The target is the nucleoid-associated protein E2P07_02545, from bacteria.

Target sequence: MQTKNLQQLMKQAQKMQEKLESQMVDLRIEASSGGGMVQVSMDGKKELLSMVIDPESVDPDDLEMLQDLILAAVNEAGRKVDAALSDHLGGMTQGLLGH

Starting minibinder sequence: MEEEIKQIALILMVILGKELLSEEEVEEIVEATPEEFPEALRILRRAVRRLRRRVRRARRRGERRRARRLRRRYRTADLKIRVVDILIRMM

Co-folded model of the target and the binder:
Amino acid sequence: MQTKNLQQLMKQAQKMQEKLESQMVDLRIEASSGGGMVQVSMDGKKELLSMVIDPESVDPDDLEMLQDLILAAVNEAGRKVDAALSDHLGGMTQGLLGH
Amino acid sequence: MEEEIKQIALILMVILGKELLSEEEVEEIVEATPEEFPEALRILRRAVRRLRRRVRRARRRGERRRARRLRRRYRTADLKIRVVDILIRMM
Repeated sequence: MQTKNLQQLMKQAQKMQEKLESQMVDLRIEASSGGGMVQVSMDGKKELLSMVIDPESVDPDDLEMLQDLILAAVNEAGRKVDAALSDHLGGMTQGLLGH
Repeated sequence: MEEEIKQIALILMVILGKELLSEEEVEEIVEATPEEFPEALRILRRAVRRLRRRVRRARRRGERRRARRLRRRYRTADLKIRVVDILIRMM
């Protein structure tokens, strides 16, 4: 295999990855659970940016329910981020393939 | 077209592997056939999980600067894994 062709492909792949990473950092995804009891926001690299919990909805004798709602909201935000990544990659690969 | 996607996926796996794996493991990935890409990705996922555990350990030890550096590495590596996974599924 010729090293020049491999180096060009590596540069292409790195450039694509850097552009995608930049786009994903700017992405803002929101999710909620428990009818809005827990609300979160997340960026495209899955960094949690904020979490809001309705204090009137918290049962101090059942923190397990709150923990489950937090997990549900965070996991839902993560699924939405994954969907957004798939959509961005679909667009980028179509451009590469000459559509 | 589909060949270009295979090459990009392989190159991204090699780049990530050079960051996280031994030279021997990277050489295995370099020579992977497309049918072996899911296995190569599994190896890389395992390495990324080890990096996540290092982040958790640094946090528990109160090593805030180190934990922050490791978390940035983990999140970038995890994004690369997700990109490769999507590319493999396009094949």

All structures and effects on binding described here are computational predictions, not measurements.

The first trial puts tryptophan in place of Ile86, in the binder's fourth helix, and predicted binding is essentially unchanged. Isoleucine rests against the target's Leu85 and Leu89. The larger indole keeps Leu89, leaves Leu85 and reaches Ser86, Gly90 and Thr93 along the same target helix. The gains and the loss may cancel, and the starting design remains the current lead.

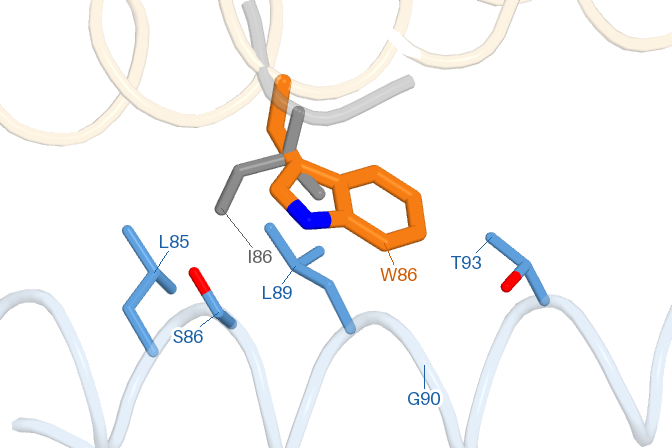
Tryptophan (orange) in place of binder Ile86 (gray), with target Leu85, Ser86, Leu89, Gly90 and Thr93 in blue. Only one of the repeated predictions is pictured each time, with dashes for its possible hydrogen bonds; some don't hold up in repeat predictions, and the text doesn't count them.

With aspartate in place of Thr76, also in the fourth helix, the binder is expected to bind about as strongly as the current lead. Threonine hydrogen-bonds to the target's Glu21 and Lys45. Aspartate forms a salt bridge with Lys45 but brings a negative charge close to Glu21, which plausibly offsets the benefit. Binder Leu12 also loses contact with target Ala13, and binder Arg75 loses its salt bridge to target Glu47. Thr76 stays.

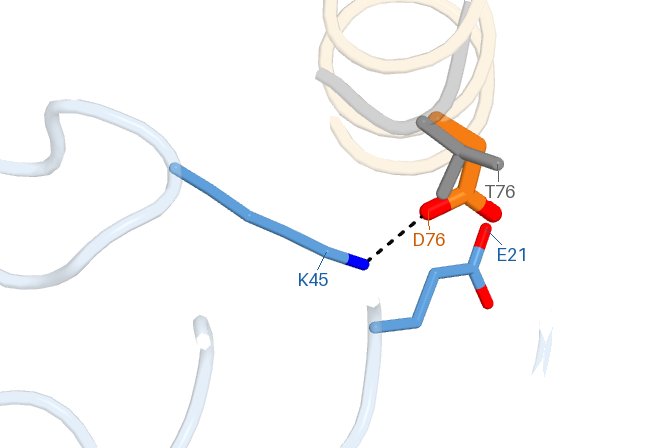
Aspartate in place of binder Thr76, with target Glu21 and Lys45.

The predicted effect of tyrosine in place of Leu87, near the end of the fourth helix, is an improvement. Leucine only grazes the target's Thr93, whereas tyrosine lies against target Leu89 and Thr93 and hydrogen-bonds to the threonine. A ring with a polar tip seems well suited to this partly nonpolar, partly polar patch. Elsewhere, binder Ile8 gains contact with target Leu97, while binder Leu12 parts from target Ala13. This design becomes the current lead.

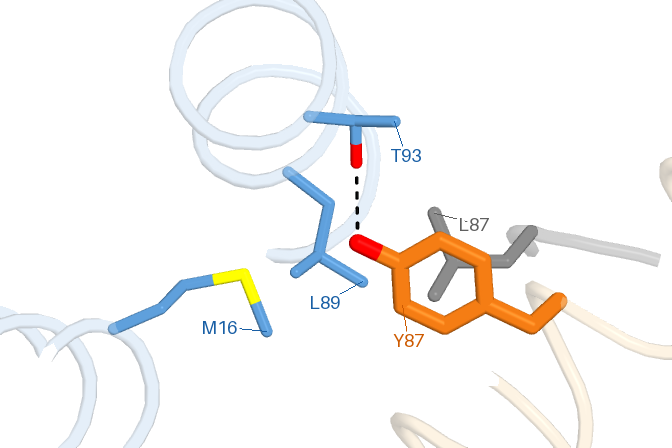
Tyrosine in place of binder Leu87, with target Met16, Leu89 and Thr93.

Histidine in place of the new Tyr87 is evaluated next, and the computed call is strongly unfavorable. The variant has no reliably modelled position on the target, so its contacts cannot be read. Histidine is aromatic and can form hydrogen bonds, but it is shorter and more polar, and may be unable both to cover target Leu89 and to reach target Thr93. Tyr87 is kept.

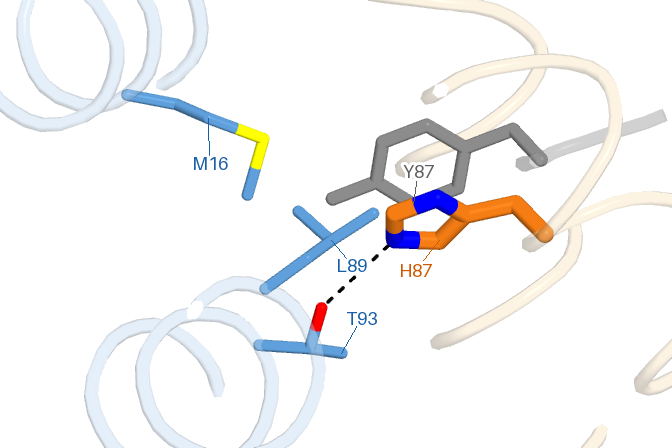
Histidine in place of binder Tyr87, with target Met16, Leu89 and Thr93.

When valine is introduced in place of Met1, in the loop at the binder's N-terminus, modelled binding hardly changes. Either residue only brushes the target's Leu97, and the loss of the contact between binder Ile8 and that leucine carries no evident cost. The position appears peripheral, and the substitution is not carried forward.

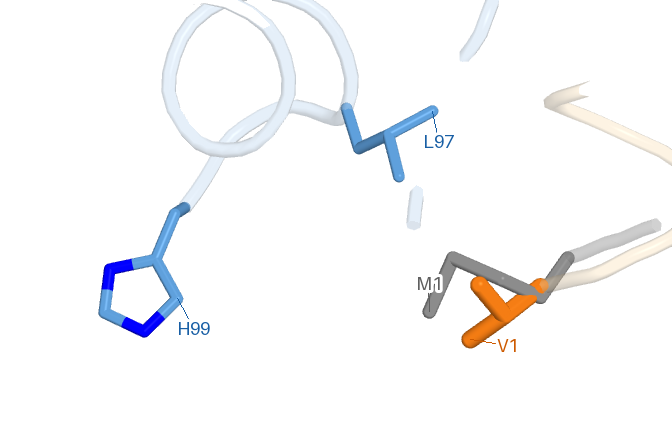
Valine in place of binder Met1, with target Leu97 and His99.

A binder with isoleucine in place of Arg82, in the fourth helix, is predicted to bind far more weakly than the current lead. The arginine makes a salt bridge with the target's Asp82, hydrogen-bonds to the backbone of target Gly44, and lies along target Lys46 and Leu85 despite the lysine's like charge. No dependable complex emerges for the variant. A short, branched hydrocarbon can supply neither polar interaction, which probably contributes to the drop. Arg82 stays.

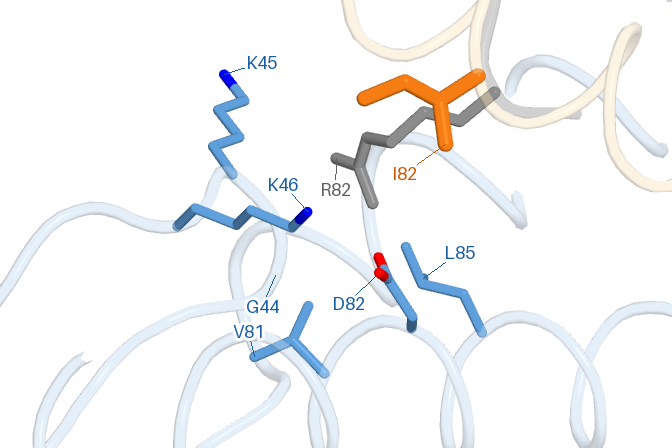
Isoleucine in place of binder Arg82, with target Gly44, Lys46, Asp82 and Leu85.

The computed effect of phenylalanine in place of the neighboring Val83 is a large reduction in binding. Valine sits against the target's Leu85 and Leu89, while the variant's placement is uncertain. Both side chains are nonpolar, so size or shape is the likelier problem: a ring may not fit where the binder and target helices meet. Valine is retained.

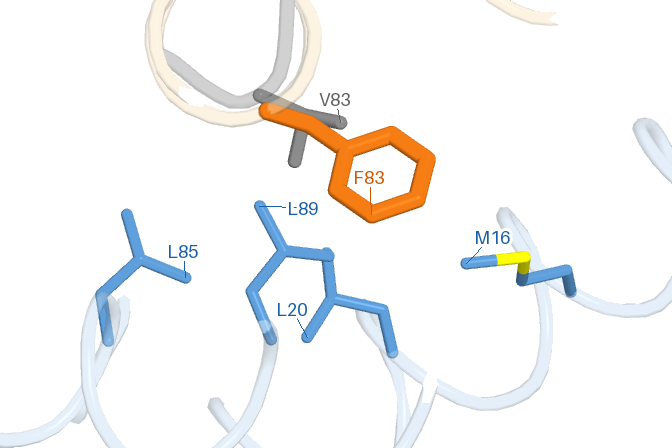
Phenylalanine in place of binder Val83, with target Met16, Leu20, Leu85 and Leu89.

Methionine in place of Ile15, in the binder's first helix, receives a favorable prediction. Both residues touch the target's Gln14, and no contact is gained elsewhere, so the contacts do not explain the result. The flexible, unbranched methionine may simply settle more easily against the target helix. The current lead now carries Met15 and Tyr87.

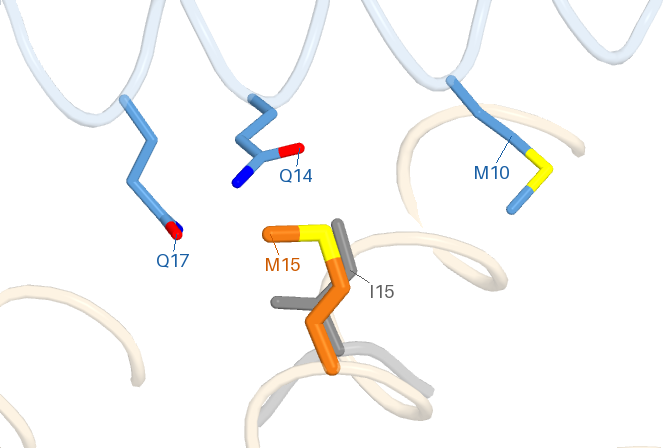
Methionine in place of binder Ile15, with target Met10, Gln14 and Gln17.

When asparagine goes in place of Tyr87, predicted binding is greatly weakened. In the current lead, tyrosine contacts the target's Met16, Leu89 and Thr93 and hydrogen-bonds to Thr93. The variant cannot be placed with confidence. Together with the histidine result, this suggests that a hydrogen-bonding group is not enough without tyrosine's reach and broad ring. The substitution is dropped.

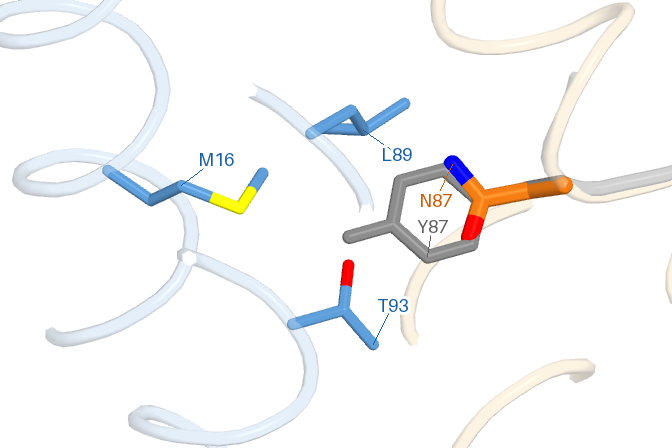
Asparagine in place of binder Tyr87, laid onto the earlier design's pose, with target Met16, Leu89 and Thr93.

With tyrosine in place of Arg75, in the fourth helix, the binder is modelled to bind about as well as the current lead. Arginine forms salt bridges with Asp43 and Glu47 of the target and leans on its Lys45. Tyrosine keeps the Lys45 contact and hydrogen-bonds to Glu47, so the charge seems dispensable. Other contacts shift: binder Thr76 and Leu79 trade target Lys45 for Gln17, Leu79 also leaves target Met24, and binder Ile5 meets target Thr93. Arg75 stays.

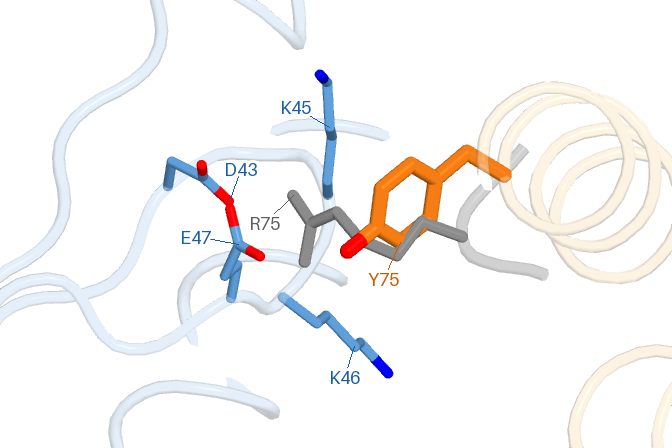
Tyrosine in place of binder Arg75, with target Asp43, Lys45, Lys46 and Glu47.

The expected effect of aspartate in place of Arg82 is a steep fall in binding. Arginine pairs with the target's Asp82 and rests on its Lys46 and Leu85; the variant yields no trustworthy arrangement. Although reversing the charge could attract Lys46, it would also set an acid near the target's own aspartate and remove most of the side chain's length. Those costs presumably dominate, and the arginine is kept.

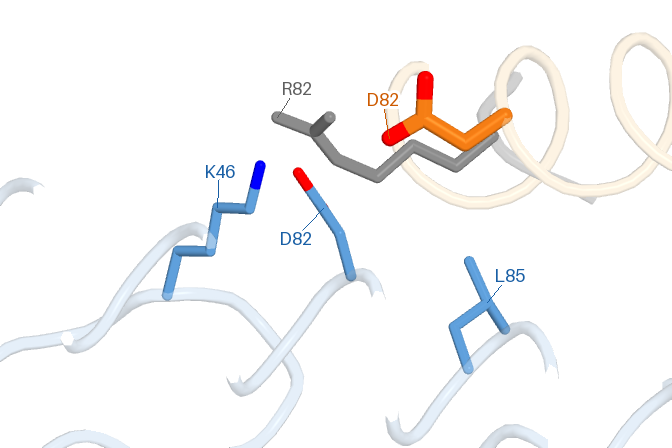
Aspartate in place of binder Arg82, with target Lys46, Asp82 and Leu85.

Tyrosine in place of Val83 is evaluated, and the prediction is strongly unfavorable. Valine's fit against target Leu85 and Leu89 gives way to a complex too uncertain to interpret. Tyrosine fares as phenylalanine does, which supports the inference that this site has little room for an aromatic ring, with or without a hydroxyl. Val83 remains.

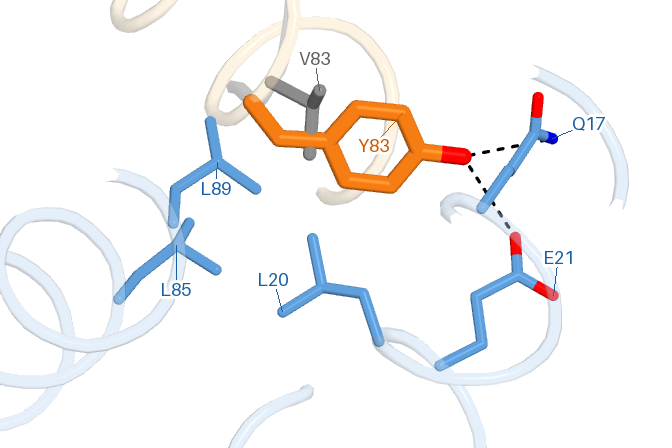
Tyrosine in place of binder Val83, with target Gln17, Leu20, Glu21, Leu85 and Leu89.

When tyrosine is introduced in place of Arg82, computed binding is much weaker. There is no credible bound structure to inspect. Tyrosine could in principle cover target Lys46 and Leu85 and donate a hydrogen bond, but it cannot form arginine's salt bridge to target Asp82. Isoleucine and aspartate share that limitation, so the lost positive charge is a plausible common cause. The current lead is unchanged.

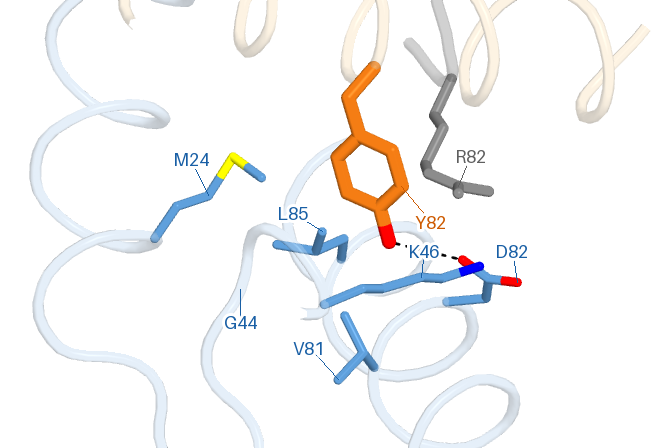
Tyrosine in place of binder Arg82, with target Met24, Gly44, Lys46, Val81, Asp82 and Leu85.

A binder with threonine in place of Lys80, in the fourth helix, is predicted to bind more weakly than the current lead. Lysine lies against the target's Gln17, and threonine hydrogen-bonds to it instead. Meanwhile, binder Arg75 loses its salt bridge to target Asp43 and its packing against target Glu47, and binder Leu79 leaves target Lys45. The new hydrogen bond apparently does not make up for these losses. Lys80 stays.

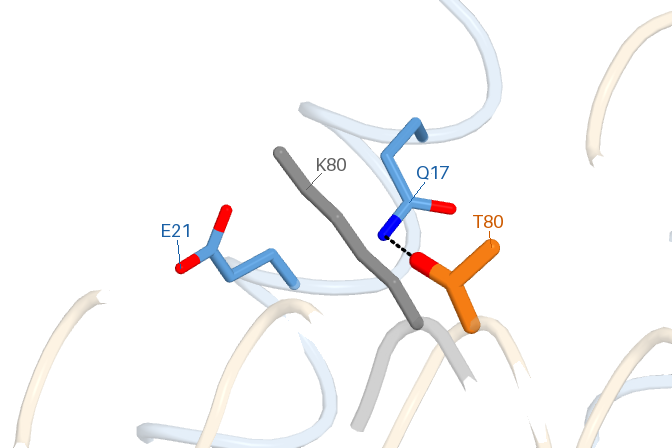
Threonine in place of binder Lys80, with target Gln17 and Glu21.

The modelled effect of tryptophan in place of Arg75 is neutral. The indole keeps contact with the target's Lys45 but gives up the salt bridges to its Asp43 and Glu47. Binder Thr76 loses its hydrogen bond to target Lys45, and binder Leu79 moves from target Met24 and Lys45 to Leu20. As with tyrosine, a large uncharged residue seems able to stand in here, but without a gain it is not adopted.

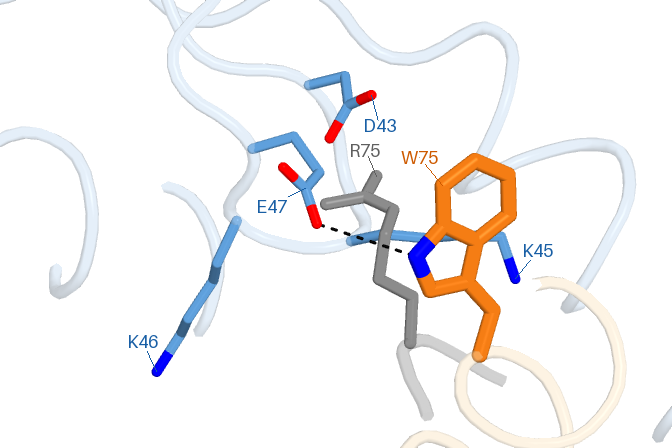
Tryptophan in place of binder Arg75, with target Asp43, Lys45, Lys46 and Glu47.

Tryptophan in place of Ile86 is evaluated again, now alongside Met15 and Tyr87, and the computed call is strongly favorable. Where isoleucine touches target Leu85 and Leu89, the indole covers target Ser86, Leu89 and Gly90 and hydrogen-bonds to the serine. Small serine and glycine residues probably leave room for a broad ring. Binder Arg75 exchanges its salt bridge to target Asp43 for a hydrogen bond to the backbone of target Lys46, and binder Tyr87 leaves target Leu89.

The same substitution is neutral in the starting design, where it lacks the hydrogen bond to the serine. The adjacent Tyr87 may help orient the ring, although no trial separates its influence from that of Met15. The design with all three substitutions becomes the current lead.

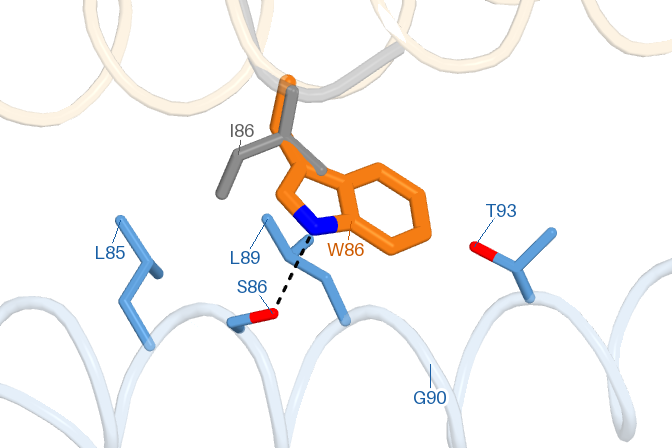
Tryptophan in place of binder Ile86, with target Leu85, Ser86, Leu89, Gly90 and Thr93.

When alanine goes in place of Lys80, predicted binding drops sharply. In the current lead, lysine both touches target Gln17 and forms a salt bridge with target Glu21. The variant has no well-defined binding mode, but a methyl group is unlikely to replace either interaction. As with threonine, the loss of length, charge or both may be responsible. Lysine is retained.

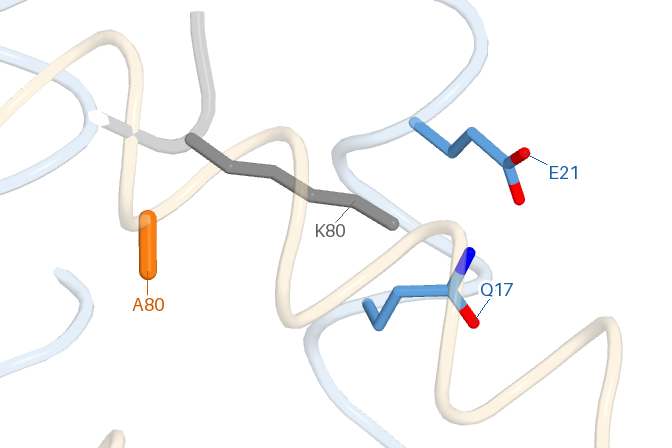
Alanine in place of binder Lys80, with target Gln17 and Glu21.

With tyrosine in place of Leu79, in the fourth helix, the binder is expected to bind more weakly than the current lead. Leucine nestles among the target's Glu21, Met24, Lys45 and Leu85, where two helices and a loop meet. Tyrosine exchanges Leu85 for target Leu20, and the salt bridge from binder Lys80 to target Glu21 disappears. Binder Arg75 switches back from the target's Lys46 backbone to its Asp43, and binder Tyr87 regains target Leu89. The larger ring seems to unsettle the surrounding fit, and Leu79 stays.

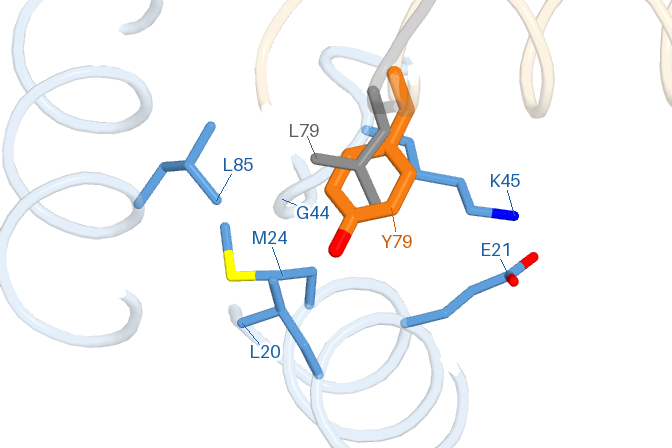
Tyrosine in place of binder Leu79, with target Leu20, Glu21, Met24, Gly44, Lys45 and Leu85.

The predicted effect of lysine in place of Arg71, earlier in the fourth helix, is neutral. Both side chains form a salt bridge with Glu47 in the target's loop, suggesting that either long, positively charged residue serves. The current lead keeps its arginine.

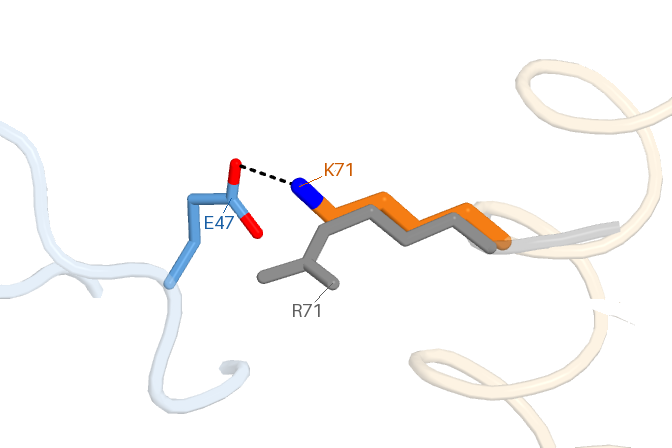
Lysine in place of binder Arg71, with target Glu47.

The best design overall has methionine in place of Ile15, tryptophan in place of Ile86 and tyrosine in place of Leu87. It is predicted to bind far better than the starting design, and its interface is modelled with confidence.

Final sequence: MEEEIKQIALILMVMLGKELLSEEEVEEIVEATPEEFPEALRILRRAVRRLRRRVRRARRRGERRRARRLRRRYRTADLKIRVVDWYIRMM

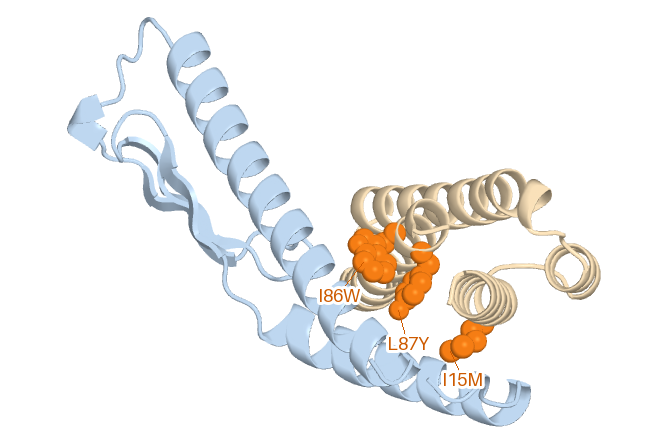
The final complex, with the target in pale blue, the binder in pale orange and the side chains that differ from the start as orange spheres.

The predictions favor a binder whose fourth helix carries the interface through positions 79, 80, 82, 83, 86 and 87. Binder positions 80 and 82 do best with long, positive side chains: lysine facing target Gln17 and Glu21, and arginine reaching target Asp82 and the Gly44 backbone. Positions 79 and 83 suit modest aliphatic residues, leucine and valine, against target Met24, Leu85 and Leu89. Large rings that also hydrogen-bond are favored near the helix's end, with tyrosine at 87 against target Met16 and Thr93 and, once Tyr87 and Met15 are present, tryptophan at 86 over target Ser86, Leu89 and Gly90.

On the binder's first helix, methionine is preferred to isoleucine at position 15, beside target Gln14. Binder positions 1, 71, 75 and 76 tolerate the substitutions tried without benefiting from them. The predictions argue against aromatic bulk at 79 or 83, short uncharged residues at 80, loss of the arginine at 82, and smaller polar replacements for the tyrosine at 87.